Shikimate kinase uses ATP to phosphorylate shikimate, a step on the route to the aromatic amino acids. The target here is the enzyme from Croceimicrobium, or possibly one domain of it, and the binder is a nanobody, a single antibody domain that makes contact mainly through three loops, CDR1 to CDR3. All structures here, and all effects on binding, were computed by a structure prediction model; none was measured in a laboratory.

Target sequence: MKISLLGYMGSGKSSLAKLLAAHLELPLLDLDHLIEEECGQSVSELIFNRGELFFRQKEREILLDILQKPDFVLALGGGTPCYYDNMDQVNRSSISIYLERSIQDLYDVLAKDRRERPLIAHLADQDLKEFIAKHLFERREFYEKAIFKISQKQKDEEERLHSILNYLK

Starting nanobody sequence: QVQLQESGGGLVQAGGSLRLSCAASGSIFSILVMGWYRQAPGKEREFVAAIDSGDKRYYADSVKGRFTISRDNAKNTVYLQMNSLKPEDTAVYYCAVLVFADGLDEYWGQGTQVTVSS

This is the structural model for those sequences.
């Protein structure tokens, strides 16, 4: 059984992938972590040092290798679905699930721990929400290619897990 | 690792001026905020100035009217023009950037010393 979770950054992909993998007794894989392990740098550092084209090529390379494995729960990067034919490859090899979140919920996650990221405190809440909204609209057509969608109305993580398990029946 | 490179610090007489620069590598569309903090010996790090992706500028009250932040998007560089310097402005000045990629990440420079003599 091969399952891929996708959504915007802050949608809860990694947390829900962990619960789902434990429940189904499947291997847990995180694409961003695997890229970071292979390259020895964070995603942001890779983009800064090597550029976005290099990062997206490396991302696709590692994604295609993962998709050949027999069983997994895979958390995709927030941008992974938007590049190349990545969503087509994901949908051919796995059951894809889009974790939809509201702009407010995404903002609440992304602006968390402002003391550790003091520059966030200088963005007006509305400016960050507007950036998220614009960026999400650019990505939505790719996220909507997923086989299943968990609606933003389902906020509770356990409720979302049960919805996924029902889809997999 | 990502490095931010500050330059332009040094020793200056009170009433003088300095211009700090901080260059970042990477994609310009990912940088949401660029800014400056400072830390005097024995004190907490404090905010000085920031500029967001929409060119809105933010200043600490202690520097308003004397310091000007600006940026050059082609060079991924932020500048801090410091005029009418006072001995109280003596500190290590740190560049910081907020990046939006697969999360919100904040990067800091090594710092550059600014010393204002009376």
């Amino acid at each position: 059984m091969k399952i891929s979770l996708l959504g915007y950054m802050g949608s809860g992909k990694s947390s829900l992938a962990k619960l789902l993998a434990a429940h189904l007794e499947l291997p847990l894989l995180d694409l961003d972590h695997l890229i970071e392990e292979e390259c020895g740098q964070s995603v942001s550092e890779l983009i800064f040092n090597r550029g976005e084209l290099f990062f997206r090529q490396k991302e696709r390379e590692i994604l295609l290798d993962i998709l050949q494995k027999p069983d997994f729960v895979l958390a995709l990067g927030g941008g992974t679905p938007c590049y190349y034919d990545n969503m087509d490859q994901v949908n051919r090899s796995s059951i894809s699930i889009y974790l939809e979140r509201s702009i407010q919920d995404l903002y609440d996650v992304l602006a968390k721990d402002r003391r550790e990221r003091p520059l966030i405190a200088h963005l007006a809440d509305q400016d960050l929400k507007e950036f998220i909204a614009k960026h999400l609209f650019e990505r939505r057509e790719f996220y909507e290619k997923a086989i299943f969608k968990i609606s933003q109305k389902q906020k509770d993580e356990e409720e979302r897990l049960h919805s996924i398990l029902n889809y997999l029946k | 690792q990502v490095q931010l490179q500050e330059s332009g610090g040094g020793l200056v007489q009170a009433g003088g001026s300095l211009r700090l620069s901080c260059a970042a590598s990477g994609s310009i569309f990912s940088i949401l905020v660029m800014g400056w903090y400072r830390q005097a010996p024995g004190k907490e790090r404090e905010f000085v100035a920031a500029i967001d992706s929409g060119d809105k500028r933010y200043y600490a009250d202690s520097v308003k009217g004397r310091f000007t932040i600006s940026r050059d998007n082609a060079k991924n560089t932020v500048y801090l023009q410091m005029n009418s310097l006072k001995p109280e402005d003596t500190a290590v000045y740190y560049c910081a950037v907020l990046v939006f990629a697969d999360g919100l990440d904040e990067y800091w420079g090594q710092g550059t010393q600014v010393t204002v003599s009376s």

Residues are numbered sequentially along each chain. The site on the target combines helices and loops. Its greasy surface includes I47, F48, L110, L119, I120, L123 and F131. Around it lie acidic D32, E59 and D127 and basic R56, R117 and R139, and exposed backbone at G78, G79 and L119 offers hydrogen bonds. Each step below changed the best design so far and was compared with it.

The first step was L32A, in the binder's CDR1. Computed binding went down, and the starting design was kept. L32 had rested against target F131. The model gave no dependable placement for A32, but alanine's smaller side chain probably filled that greasy spot less well.

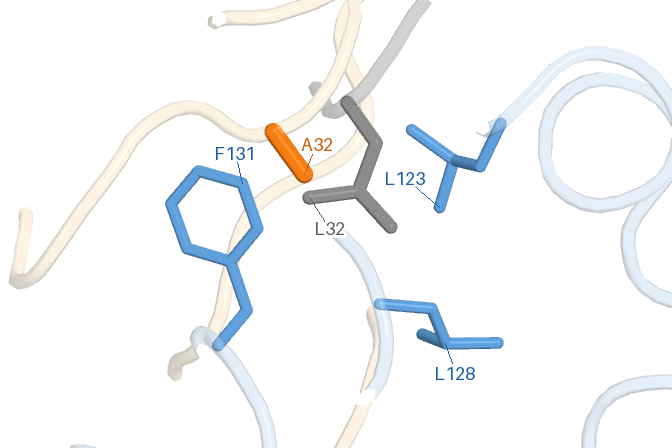
L32A in CDR1, with the old side chain in gray, the new one in orange and target residues L123, L128 and F131 in blue. Dashes in these pictures mark polar contacts in a single prediction; the text goes by what most predictions agree on, which may be fewer bonds.

The next step, L104E, fell in CDR3. The mutation is predicted to be damaging, so it was not carried forward. L104 had sat against target L110 and I120, while its backbone hydrogen-bonded to R117. A charged side chain was probably a poor match for those greasy neighbors, though the position of E104 itself was uncertain.

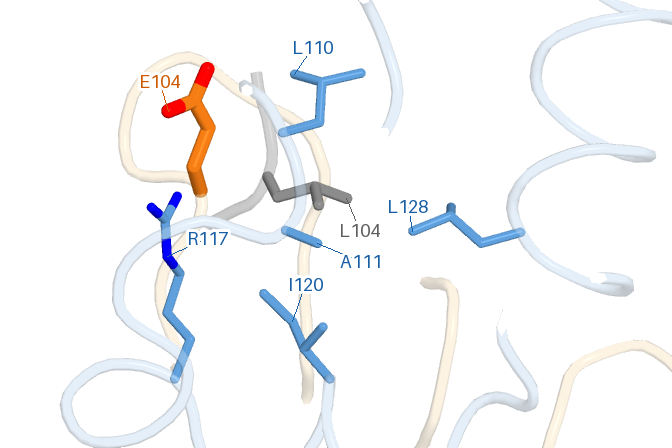
L104E laid onto the earlier design's pose, with target residues L110, A111, R117, I120 and L128.

A101L, also in CDR3, left computed binding level, and the best design so far stayed as it was. A101 had made only slight contact with target M9, S44 and I47; L101 settled against S44 and I47. Elsewhere, binder L104 exchanged L110 for L128, and D105 lost its packing against S44. These shifts may have offset the added greasy contact.

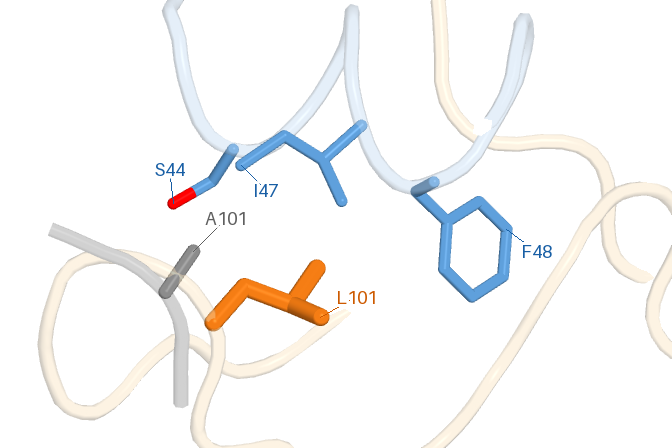
A101L in CDR3, with target residues S44, I47 and F48.

Y58F/V97P/F100L changed one CDR2 residue and two in CDR3. Together the mutations are predicted to be damaging, and none was kept. Y58 had hydrogen-bonded to the backbone of target H122, V97 had grazed L119, and F100 had lain among Y8, M9, L110, F131 and H135. Phenylalanine at 58 cannot make the side-chain hydrogen bond, which may have contributed, but the step cannot divide the blame.

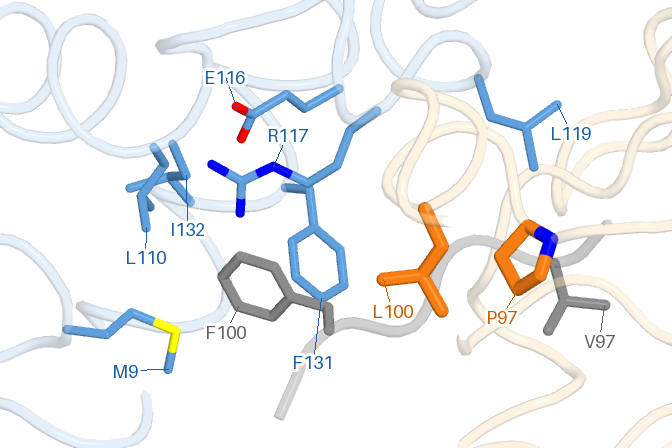
F100L and V97P laid onto the earlier design's pose, with target residues including M9, L110, L119, F131 and I132.

G26L/L104V paired a CDR1 mutation with another at position 104. Computed binding went down, and the design was not updated. G26 had only brushed target F48. Valine is greasy like leucine but smaller, so it may have filled the space by L110 and I120 less fully; G26L could equally have done the harm.

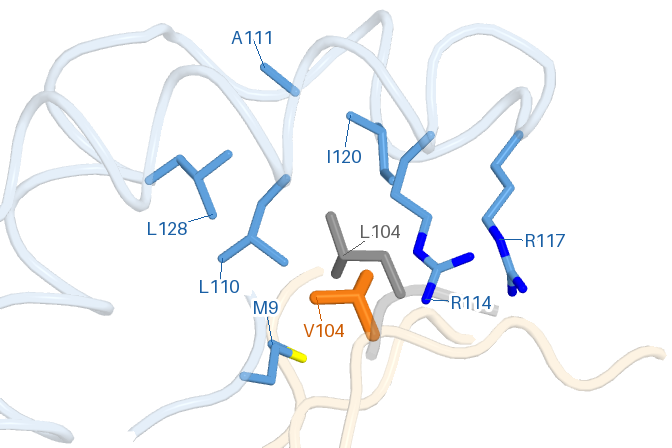
L104V in CDR3, with target residues including M9, L110, R117, I120 and L128.

With L104Y, the same CDR3 position received a large aromatic side chain. This too is predicted to be damaging, and L104 was retained. No trustworthy contacts emerged for Y104. Tyrosine is bulkier than leucine and carries a polar hydroxyl, either of which may have suited the surface near L110 and I120 poorly.

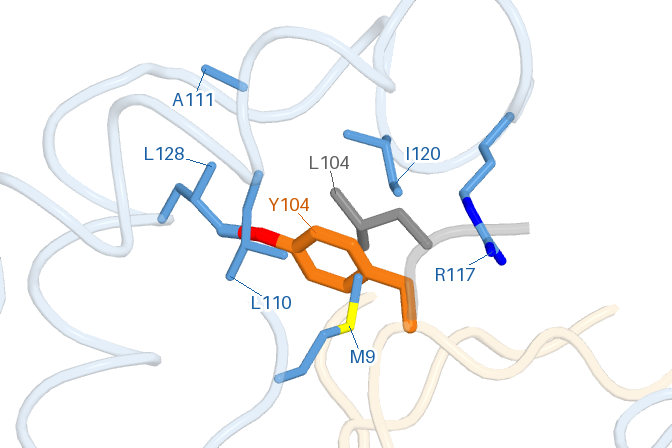
L104Y in CDR3, with target residues M9, L110, A111, R117, I120 and L128.

A101L/D105F placed two greasy side chains in CDR3. Computed binding went up, and both mutations were carried forward. D105 had hydrogen-bonded to target S44; F105 instead packed against V43, S44 and I47. L101 touched I47, and its backbone hydrogen-bonded to R139. Since A101L alone had made no difference, the gain appears to depend on F105, probably through its greasy contact, though D105F was never tried without L101.

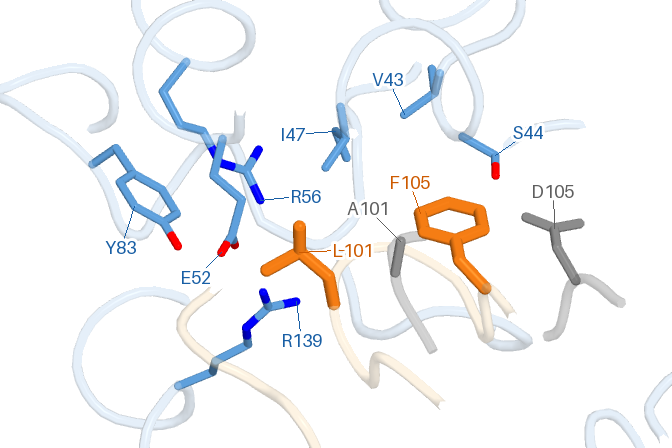
A101L and D105F in CDR3, with target residues including V43, S44, I47, E52 and R139.

F100M replaced an aromatic CDR3 side chain with a flexible, unbranched one. The mutation is predicted to be advantageous and became part of the best design so far. F100 had touched target Y8, M9, L110, I132 and H135; M100 touched F131, I132 and H135. The list of contacts grew shorter, so it does not explain the gain, although methionine's flexibility may have helped it fit.

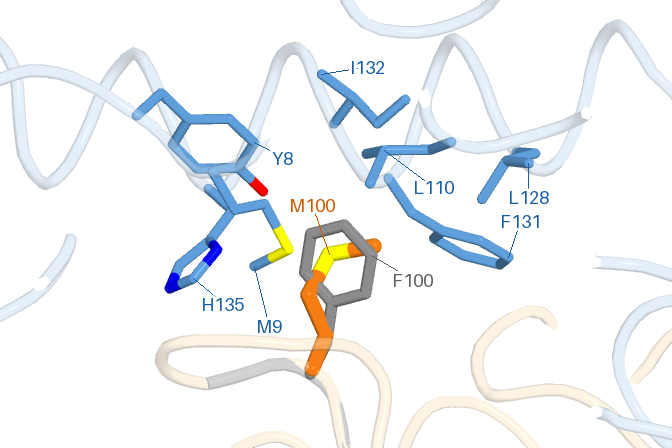
F100M in CDR3, with target residues including Y8, M9, L110, F131 and H135.

V33A trimmed a CDR1 side chain. It is predicted to be tolerated, with no clear change, and V33 was kept. The valine had touched target L119 and L123, whereas the alanine reached only L123. That lost contact seems to have mattered little.

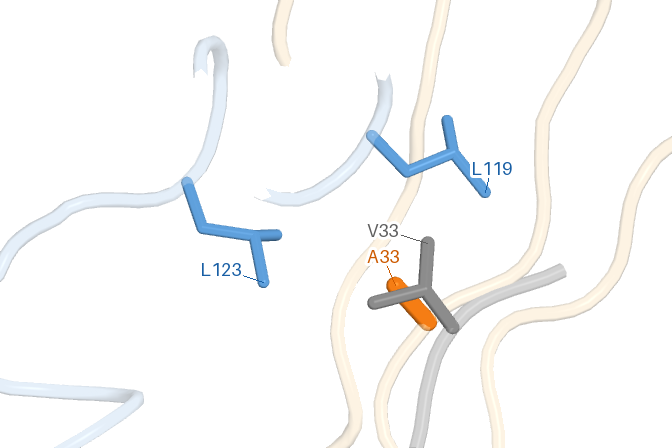
V33A in CDR1, with target residues L119 and L123.

D102T/L104E/Y107K altered three CDR3 positions. Computed binding went down by a large margin, and all three mutations were dropped. D102 had formed salt bridges with target R56 and R139 and hydrogen-bonded to the backbone of G79, despite the nearby acids D32 and E59. Y107 had hydrogen-bonded to the backbone of S44 and touched F48. Loss of D102's charge may have contributed, but L104E had already been unfavorable alone.

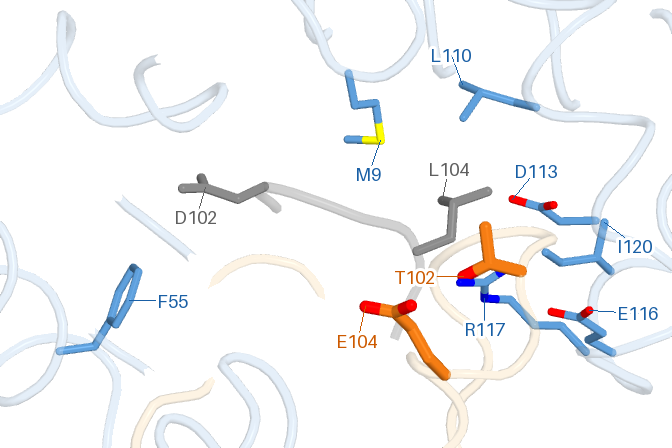
D102T and L104E laid onto the earlier design's pose, with target residues including M9, F55, L110, R117 and I120.

F105T/E106F changed two neighbors in CDR3. The pair is predicted to be highly damaging and was rejected. F105 had been in contact with target V43, S44 and I47; E106 had lain against R117 and L119, with a side-chain hydrogen bond to the backbone of L119. Phenylalanine cannot make that hydrogen bond, a plausible part of the loss, but the two effects were not separated.

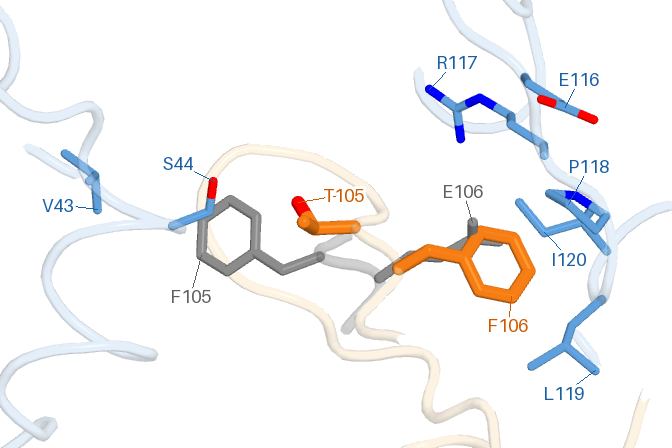
E106F and F105T in CDR3, with target residues including V43, S44, R117, P118 and L119.

G54S/L101A combined a CDR2 mutation with a return to alanine at CDR3 position 101. Computed binding went down, so G54 and L101 stayed. S54 made only a slight contact with target D127. A101 no longer had the firm contact with I47 or the backbone hydrogen bond to R139 seen with L101. Losing leucine's greasy bulk may have hurt, though G54S was changed at the same time.

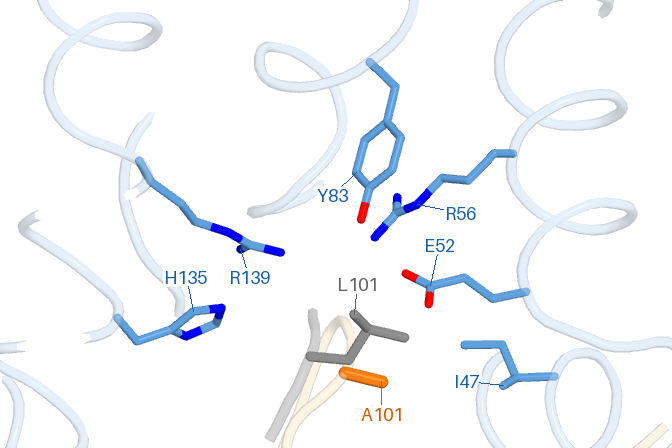
L101A in CDR3, with target residues I47, E52, R56, Y83, H135 and R139.

L32I/L98W/D102M touched CDR1 once and CDR3 twice. Together they are predicted to be severely damaging, and the design was left unchanged. L32 had contacted target F131, and L98 had contacted L119 and I120. At 102, methionine has no charge with which to keep the salt bridges to target R56 and R139, a likely contributor among three untested individually.

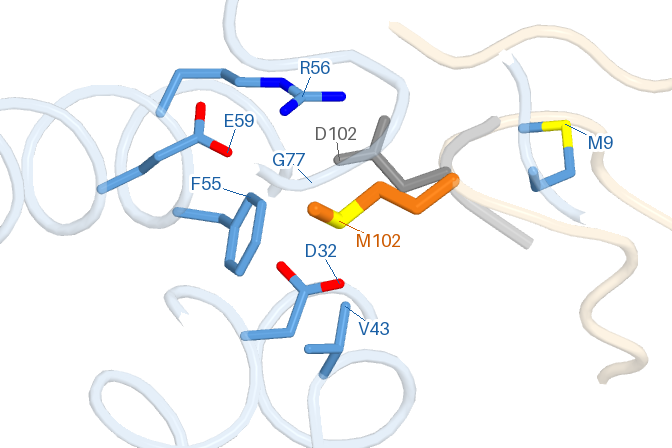
D102M in CDR3, with target residues including D32, R56, E59 and G77.

S53R/L98S introduced a positive charge in CDR2 and a small polar residue in CDR3. Computed binding fell sharply, and neither mutation was kept. S53 had made slight contact with target F131, while L98 had covered L119 and I120. Serine is smaller and more polar than leucine, so it probably suited those greasy residues less well; the share due to S53R is unknown.

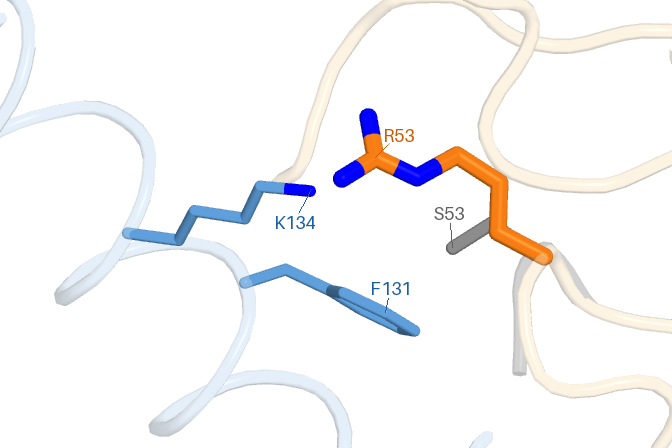
S53R laid onto the earlier design's pose, with target residues F131 and K134.

V33N/E106D/Y107E mutated one CDR1 and two CDR3 positions. The combination is predicted to be strongly damaging and went no further. Asparagine put a polar group where V33 had met L119 and L123. Aspartate kept the charge of E106 on a shorter side chain, and glutamate replaced the aromatic ring of Y107, which had touched S44 and F48. Any of these changes could have contributed, and the predicted contacts do not single one out.

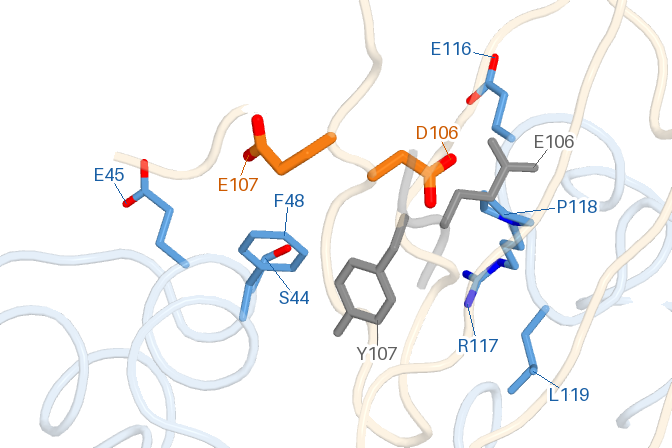
E106D and Y107E in CDR3, with target residues including S44, F48, R117, P118 and L119.

S53I/K56R/E106Q brought two mutations to CDR2 and one to CDR3. Computed binding went up by a large margin, and all three were carried forward. I53 packed against target D127. Binder R56 kept the salt bridge that K56 had made with D127 and added contact with A124. Q106 kept the side-chain hydrogen bond to the backbone of L119 and its contacts with R117 and L119, adding P118. Retaining these polar links while gaining contact may explain the improvement, but the credit cannot be divided.

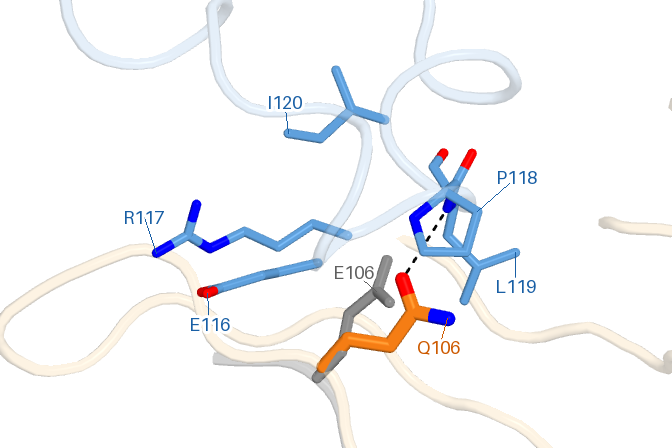
E106Q in CDR3, with target residues E116, R117, P118, L119 and I120.

That design was the overall best, with computed binding far above the start. It carries S53I, K56R, F100M, A101L, D105F and E106Q.

Final nanobody sequence: QVQLQESGGGLVQAGGSLRLSCAASGSIFSILVMGWYRQAPGKEREFVAAIDIGDRRYYADSVKGRFTISRDNAKNTVYLQMNSLKPEDTAVYYCAVLVMLDGLFQYWGQGTQVTVSS

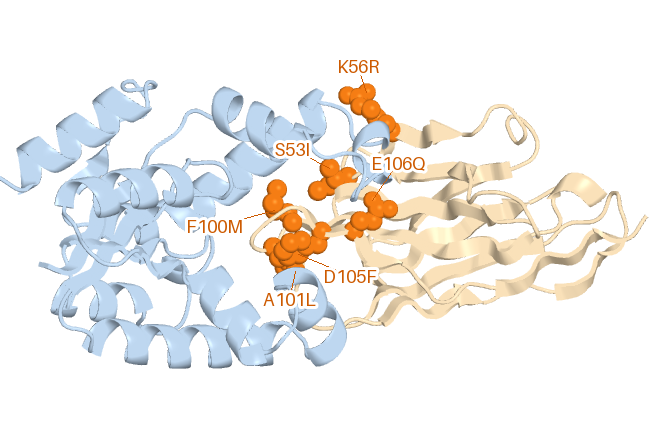
The whole final complex, with the target in pale blue, the binder in pale orange and the side chains that differ from the start as orange spheres.

For this target, the predictions favor a binder whose CDR3 carries much of the interface. Position 104 gives the clearest lesson: leucine suits the greasy patch at L110 and I120, while glutamate and tyrosine were each unfavorable alone, and valine was unfavorable alongside G26L. At 105, a phenylalanine against V43 and S44 is favored when 101 is leucine. At 100, methionine is preferred over phenylalanine; leucine was tried only in a losing combination.

Polar groups matter where they have partners. D102 is worth keeping for its salt bridges to target R56 and R139 and its hydrogen bond to the G79 backbone, even with D32 and E59 close by. Position 106 appears to want a side chain that can reach the backbone of L119, and glutamine featured in the best design. Y107, which bonds to the S44 backbone and touches F48, is best left alone. The evidence for all three comes from combined mutations, so it remains suggestive.

In CDR1, leucine at 32 is favored against F131, whereas 33 tolerates valine or alanine. In CDR2, isoleucine at 53 and arginine at 56, facing D127, belong to the winning combination, but neither was tested alone. The main things to avoid are charge against the greasy patch at L110 and I120, loss of greasy bulk at 32, and, more tentatively, a small polar residue in place of L98 or removal of the acid at 102.